# Substitutions in a minibinder against an antibiotic biosynthesis monooxygenase

The target is an antibiotic biosynthesis monooxygenase from the Bacteroidota/Chlorobiota group, or possibly one domain of it. Its binding site spans helices, strands and loops, mixing positively charged side chains with aromatic rings and prolines.

Target sequence: MPKPLIRIVTMTFRPECAAAFVQLFDSVSDRIRRSPGCRHLTLLRDVDHPARFTTYSVWDSQDHLDDYRATTLFETTWKETKSMFAEPPVATSYVVERSDGAITSNQPLAGT

Starting binder, 80 residues: MEIVYEKEDLRVVKDEEGYYIPYFLAGEDWLPIEKDENGEPQKFETLLDLVEYVIKNHQRRQLDRSLLNKFKKLREIVLR

Folding the sequences together gives this model.
């Protein structure tokens, strides 16, 4: 049985665009979470860099992530997102090597 | 610095040492597709090395399909 995939994308925005990015994320996040195979989606903000954000998402498989990335939802969201960048994004995919299971569920990663 | 290819939001430049550097348009600014471990734009010795690297790593670089297709088209040009 294939292990779930964790996708981590870190984005650094021009400072004046940080609020606009959060508004964009809020406008699409429910639709992203409903994509086939999406188990979890959280937006994190760097405590030392207020215009740097990380999306943490969990997918049933690489194929599910690939399918999402081929959708119009991804393409239109990303086009708007990249127009706000101050630095190129960094994205990495992982499988869990060790855990108690909490980071692969639909539960929030941390209490607010 | 010499622009050797440009198509909408894709730009490739050749630096004074002869290395190739890919950029994408982010609003009004051109950003490198990738930075190296020192925070400098990632460079490539040949256009073929550049396009094959970017296409292979498109998910790590979060390329949308439109930009990825432009690199695939450039690869076709380079391979002719």
């Amino acid at each position: 049985m294939p292990k779930p995939l964790i996708r981590i994308v870190t984005m650094t925005f021009r400072p004046e665009c940080a609020a606009a990015f959060v508004q964009l994320f809020d406008s699409v996040s429910d639709r992203i979470r409903r994509s086939p195979g999406c188990r979890h989606l959280t937006l994190l903000r760097d405590v030392d860099h207020p215009a740097r954000f990380t999306t943490y998402s969990v997918w049933d498989s690489q194929d599910h992530l690939d399918d999402y990335r081929a959708t119009t939802l991804f393409e239109t969201t990303w086009k708007e997102t990249k127009s706000m960048f101050a630095e190129p994004p960094v994205a990495t995919s992982y499988v869990v090597e060790r855990s108690d299971g909490a980071i692969t569920s639909n539960q929030p990663l941390a209490g607010t | 610095m010499e622009i050797v290819y440009e198509k909408e939001d894709l730009r490739v430049v050749k630096d004074e040492e002869g290395y190739y550097i890919p950029y994408f348009l982010a609003g009004e600014d051109w950003l490198p597709i990738e930075k190296d471990e020192n925070g400098e734009p990632q460079k490539f010795e040949t256009l073929l090395d550049l396009v094959e690297y970017v296409i292979k790593n498109h998910q790590r670089r979060q390329l949308d399909r439109s930009l990825l297709n432009k690199f695939k088209k450039l690869r076709e040009i380079v391979l002719r």

Every structure and effect here is predicted, and none is measured. Each variant is made from the working design, the best so far, and its substitutions carry forward only if they improve on it.

## Methionine in place of Ala26 and Lys35

Binder Ala26, on a strand, grazes target Arg14, Lys82, Ser83 and Phe85, while binder Lys35, in a loop, rests against target Pro88. Does methionine in place of both give better affinity than the starting design has?

No, predicted affinity is far poorer. No reliable binding arrangement emerges, and the two effects cannot be separated.

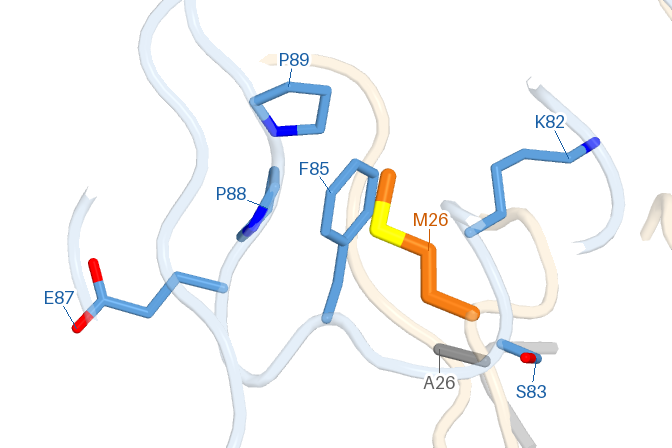
Methionine (orange) in place of binder Ala26 (gray), with target residues including Lys82, Ser83 and Phe85 in blue. Here and below, any dashes link polar atoms that lie close in one sampled model; only those that persist from model to model count as bonds in the text.

## Tryptophan in place of Asp64

The binder's loop residue Asp64 forms a salt bridge with target Lys82, touches target Trp78 and lies near the like charge of target Glu75. Is tryptophan here a neutral change for binding?

No, it is predicted to be very detrimental, leaving the binder's placement uncertain. Losing the salt bridge and adding bulk probably outweigh any relief from repulsion.

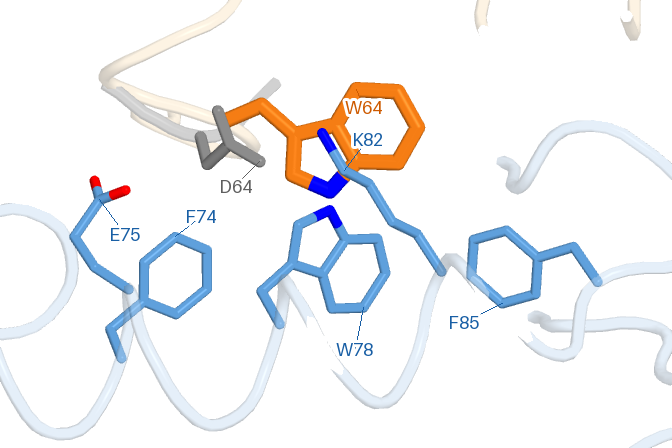
Tryptophan in place of binder Asp64, overlaid on the earlier pose, with target Glu75, Trp78 and Lys82.

## Methionine in place of Ala26, asparagine in place of Gln62

Binder Ala26 makes only glancing contact. The binder's loop residue Gln62 hydrogen-bonds to target Arg7 and Arg69 and nestles among target Val9, Phe74, Trp78 and Ala91. How would binding shift with methionine at 26 and asparagine at 62?

It is predicted to weaken greatly. Asn62 keeps the hydrogen bonds but loses target Phe74. Met26 settles against target Phe85, which binder Phe24 and Leu31 no longer contact, and binder Gln59 gains a hydrogen bond to target Arg7. Shorter reach at 62 or disturbed packing near 26 could be responsible.

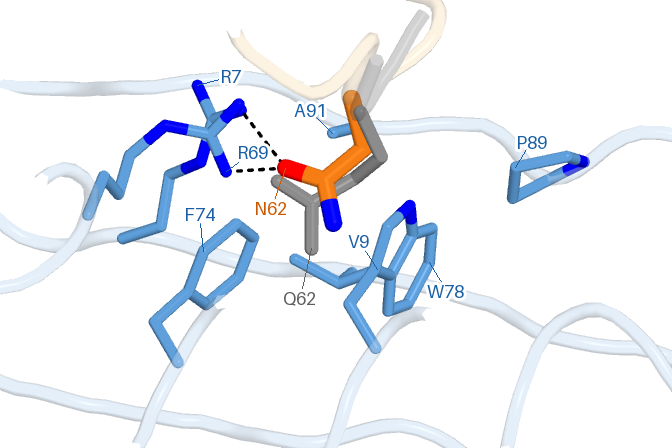
Asparagine in place of binder Gln62, with target Arg7, Arg69, Phe74 and Trp78.

## Asparagine in place of Ala26, methionine in place of Gln62

Binder Ala26 skims the target, while binder Gln62 bonds to target Arg7 and Arg69. Does asparagine at 26 with methionine at 62 give better affinity than the working design has?

No, modelled affinity is much poorer, with no dependable complex. Methionine cannot reproduce the amide's hydrogen bonds, though Asn26 may also contribute.

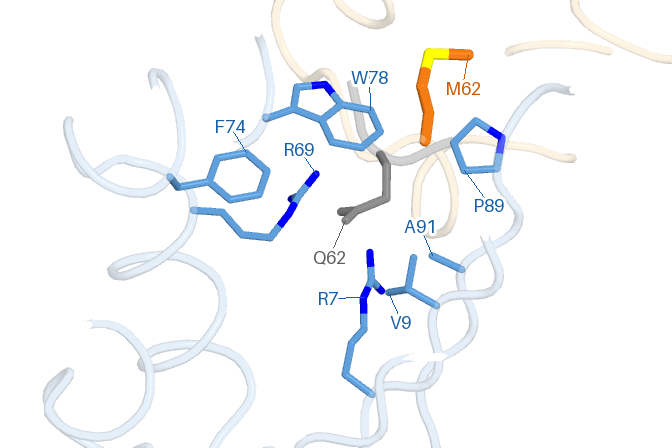
Methionine in place of binder Gln62, with target Arg7, Val9, Arg69 and Trp78.

## Serine in place of Ala26, asparagine in place of Leu67

Binder Leu67, on the second helix, only brushes target Lys82, as does binder Ala26. Is serine at 26 with asparagine at 67 a neutral change?

Yes, it is about neutral in the prediction, so neither is kept. Ser26 hydrogen-bonds to target Arg14 and the backbone of target Lys82, Ser83 and Phe85, while Asn67 stays peripheral. Binder Asp64 and Arg65 lose their interactions with target Glu75. The new bonds may merely repay the cost of shedding water.

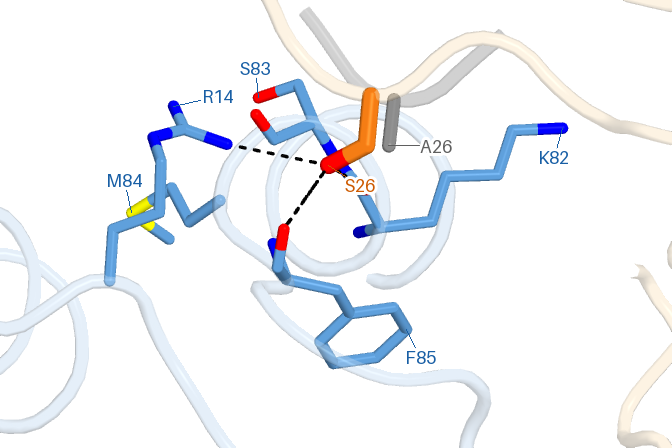
Serine in place of binder Ala26, with target Arg14, Lys82, Ser83 and Phe85.

## Threonine in place of Gln59, lysine in place of Asp64

Binder Gln59, on the first helix, hydrogen-bonds to target Gln62 and Asp66 and, through its backbone, to target Arg7. Binder Asp64 pairs with target Lys82. How would binding shift with threonine at 59 and lysine at 64?

It is expected to weaken sharply, and no clear pose emerges. Lys64 may repel target Lys82, and threonine's branched side chain may suit the helix poorly.

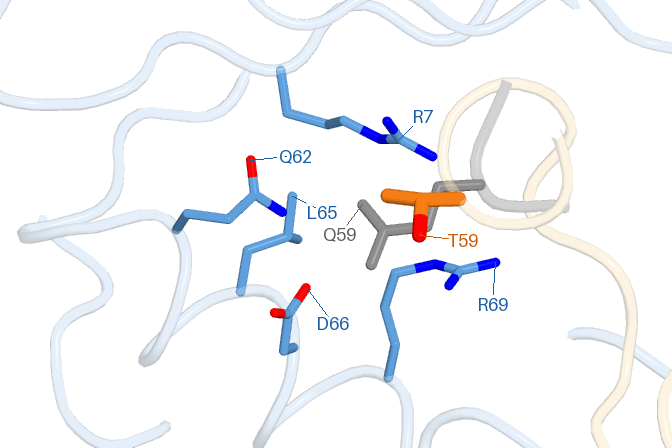
Threonine in place of binder Gln59, overlaid on the earlier pose, with target Arg7, Gln62 and Asp66.

## Arginine in place of Lys35, glutamate in place of Leu63

Binder Lys35 leans on target Pro88, and the backbone of binder Leu63, in a loop, hydrogen-bonds to target Arg69. Does arginine at 35 with glutamate at 63 improve affinity?

No, computed affinity is far poorer. Without a trustworthy complex, contacts cannot explain the loss.

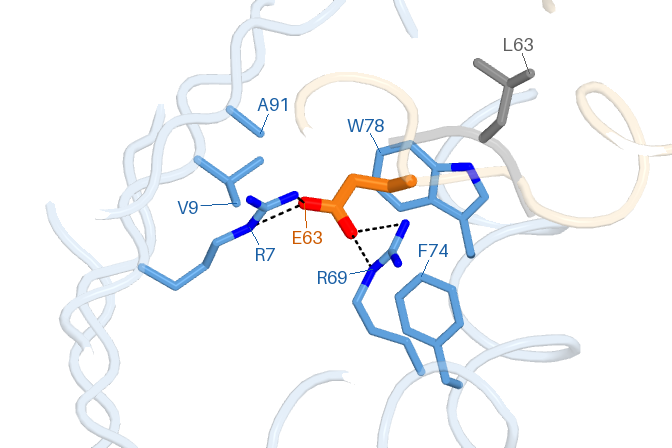
Glutamate in place of binder Leu63, with target Arg7, Arg69 and Phe74.

## Histidine in place of Gly27 and Asp64

The binder's loop residue Gly27 grazes target Ser83, and binder Asp64 bridges to target Lys82. Is histidine at both positions neutral for binding?

No, it is predicted to be highly detrimental, with no settled placement. Removing the negative charge at 64 is a plausible cause, though the loop may also need glycine's flexibility.

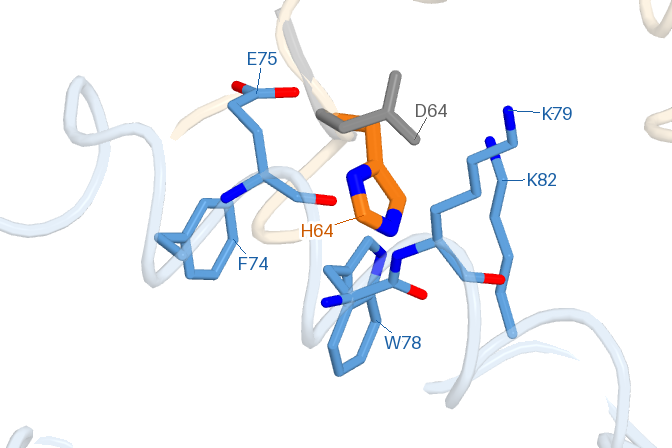
Histidine in place of binder Asp64, overlaid on the earlier pose, with target Glu75, Trp78 and Lys82.

## Tryptophan in place of Leu67

Binder Leu67 scarcely reaches target Lys82. How would binding shift if the binder took on tryptophan here?

Predicted binding weakens greatly, and the pose becomes uncertain. The large ring may crowd the interface or the binder's own fold.

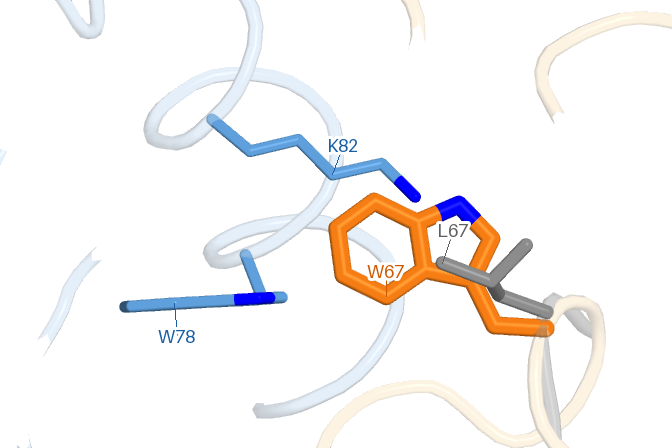
Tryptophan in place of binder Leu67, overlaid on the earlier pose, with target Trp78 and Lys82.

## Glutamate in place of Gln62, lysine in place of Arg65

Binder Gln62 bonds to target Arg7 and Arg69. Binder Arg65, on the second helix, touches target Ala70 and hydrogen-bonds to its backbone, while its own backbone bonds to target Glu75. Does glutamate at 62 with lysine at 65 give better affinity?

No, predicted affinity is about equal, and the working design stays. Glu62 forms salt bridges with both arginines but loses target Phe74. Lys65 makes only faint contact, and binder Asp64 comes off target Trp78. Gains and losses may cancel.

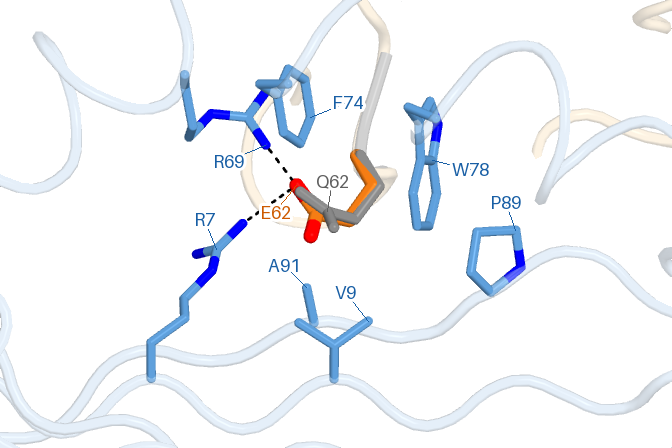
Glutamate in place of binder Gln62, with target Arg7, Arg69, Phe74 and Trp78.

## Glycine in place of Lys35

Binder Lys35 lies against target Pro88. Is glycine here a neutral change?

No, it is modelled as very detrimental. Gly35 has no lasting target contact, suggesting that lysine's hydrocarbon stem supplies useful packing or that glycine loosens the loop.

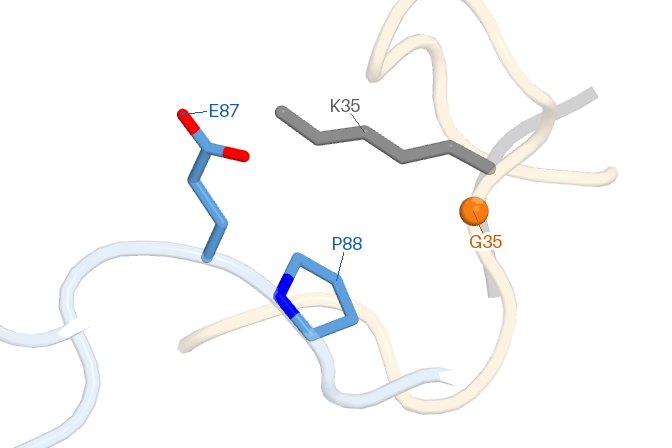
Glycine in place of binder Lys35, with target Glu87 and Pro88.

## Tryptophan in place of Arg60

Binder Arg60, on the first helix, shares a backbone-to-backbone hydrogen bond with target Ala91. How would binding shift with tryptophan here?

Predicted binding hardly changes, so the substitution is not kept. The binder does move: Trp60 has no persistent contact, and binder Gln59 loses its hydrogen bonds. New packing may compensate, with binder Gln62 against target Arg7 and binder Leu63 against target Trp78 and Pro89.

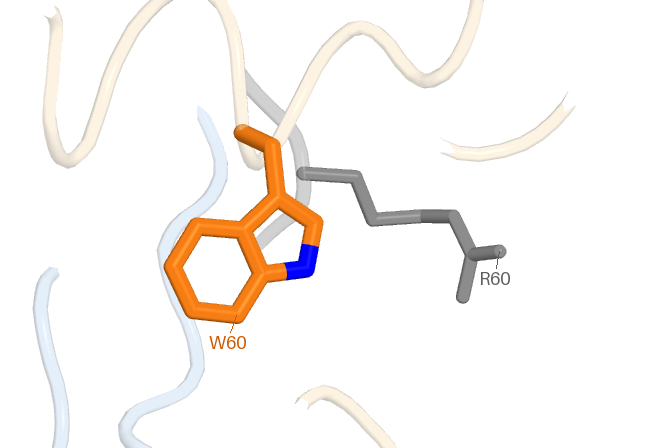
Tryptophan in place of binder Arg60, with the old binder overlaid on the new pose and no target residue near enough to draw.

## Glutamate in place of Ala26

Binder Ala26 lightly touches target Arg14, Lys82, Ser83 and Phe85. Does glutamate here give better affinity than the working design has?

No, expected affinity is far poorer, with no convincing complex. Despite the positive charges nearby, a long acidic side chain may fit badly against the target's backbone carbonyls.

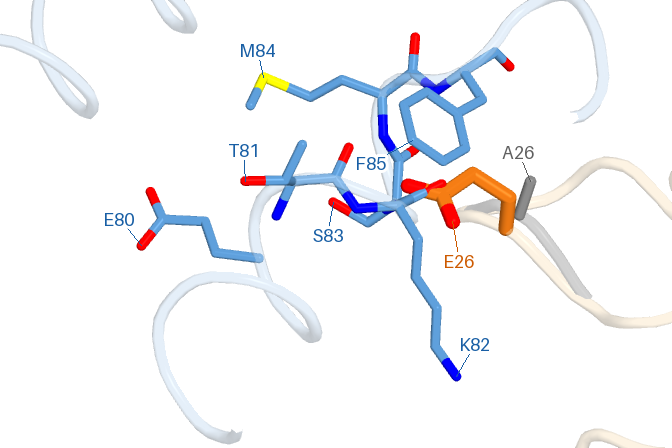
Glutamate in place of binder Ala26, overlaid on the earlier pose, with target Lys82, Ser83 and Phe85.

## Aspartate in place of Gln59

Binder Gln59 hydrogen-bonds to target Gln62 and Asp66, and its backbone to target Arg7. Is aspartate here neutral as far as binding goes?

No, it is predicted to be beneficial, and this variant becomes the working design. Asp59 keeps the backbone bond and trades the others for salt bridges with target Arg7 and Arg69. A negative charge probably suits this basic patch better than a neutral amide does.

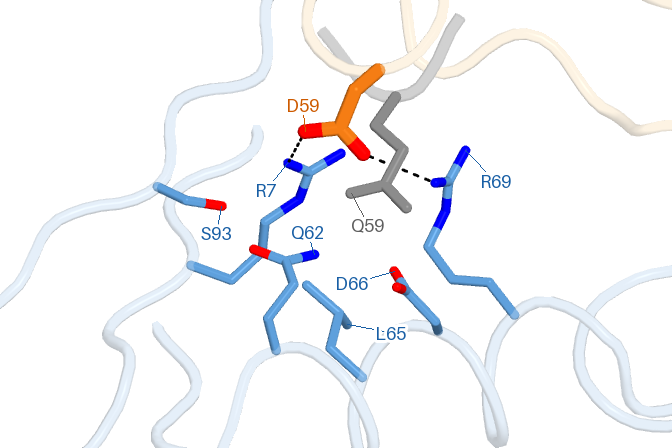
Aspartate in place of binder Gln59, with target Arg7, Gln62, Asp66 and Arg69.

## Lysine in place of Glu34 and Arg60

In the working design, now carrying Asp59, loop residue Glu34 has no stable target contact, and Arg60 bonds backbone to backbone with target Ala91. How would binding shift with lysine at both positions?

It is predicted to strengthen, and both substitutions carry forward. Lys34 still makes no lasting contact, Lys60 keeps the backbone bond, and binder Arg61 loses its hydrogen bond to the backbone of target Pro89. These contacts do not explain the gain, and neither substitution can be credited alone.

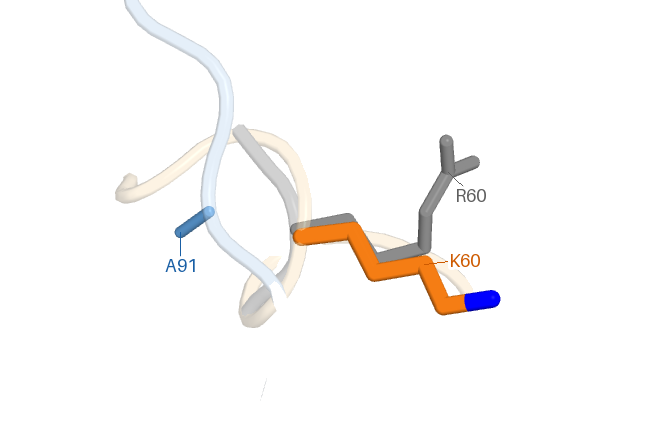
Lysine in place of binder Arg60, with target Ala91.

## Lysine in place of Glu45, methionine in place of Asp59

The binder's loop residue Glu45 makes no consistent target contact, while its Asp59 holds target Arg7 by a salt bridge and a backbone hydrogen bond. Does lysine at 45 with methionine at 59 give better affinity?

No, predicted affinity is far poorer, and no reliable pose remains. Losing the salt bridge is a likely cause, although Lys45 may contribute.

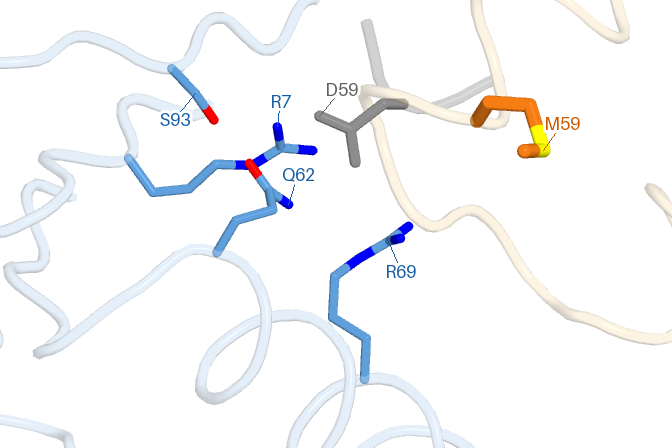
Methionine in place of binder Asp59, overlaid on the earlier pose, with target Arg7, Gln62 and Arg69.

## What does this target want from a binder?

The best design has lysine in place of Glu34 and Arg60 and aspartate in place of Gln59. It is predicted to bind far better than the start, with a confidently modelled interface.

Final sequence: MEIVYEKEDLRVVKDEEGYYIPYFLAGEDWLPIKKDENGEPQKFETLLDLVEYVIKNHDKRQLDRSLLNKFKKLREIVLR

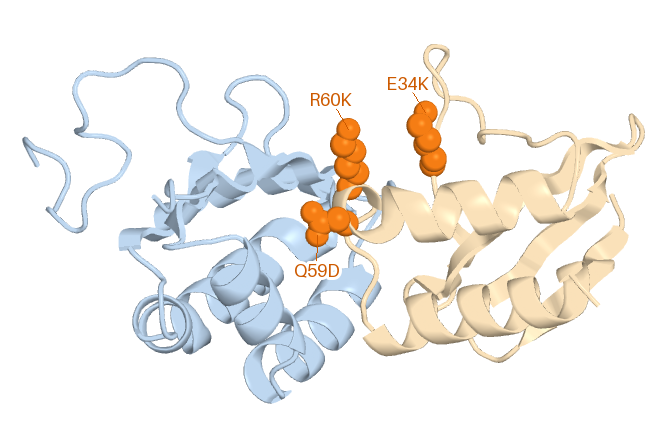
The final complex, with the target pale blue, the binder pale orange and side chains that differ from the start as orange spheres.

The predictions favor acidic binder residues facing the target's positive charges: Asp59 at target Arg7, and Asp9 and Asp64 at target Lys82. At binder position 62 they favor a polar side chain of glutamine's length, which bonds to target Arg7 while lying against target Val9, Trp78, Pro89 and Ala91. Glutamate is tolerated there alongside binder Lys65.

Binder Phe24, Leu31 and Lys35 supply hydrocarbon surface against the target loop from Phe85 to Pro88, and binder Arg65 rests on target Ala70. Binder positions 60 and 63 bond through their backbones to target Ala91 and Arg69, respectively. The lysines at 34 and 60 are favored as a pair, for unclear reasons.

The predictions argue against tryptophan at binder position 64 or 67, glycine at 35 and glutamate at 26. Less certainly, because the evidence comes from paired substitutions, they favor keeping position 26 as small as alanine or serine and avoiding methionine at 59 or 62.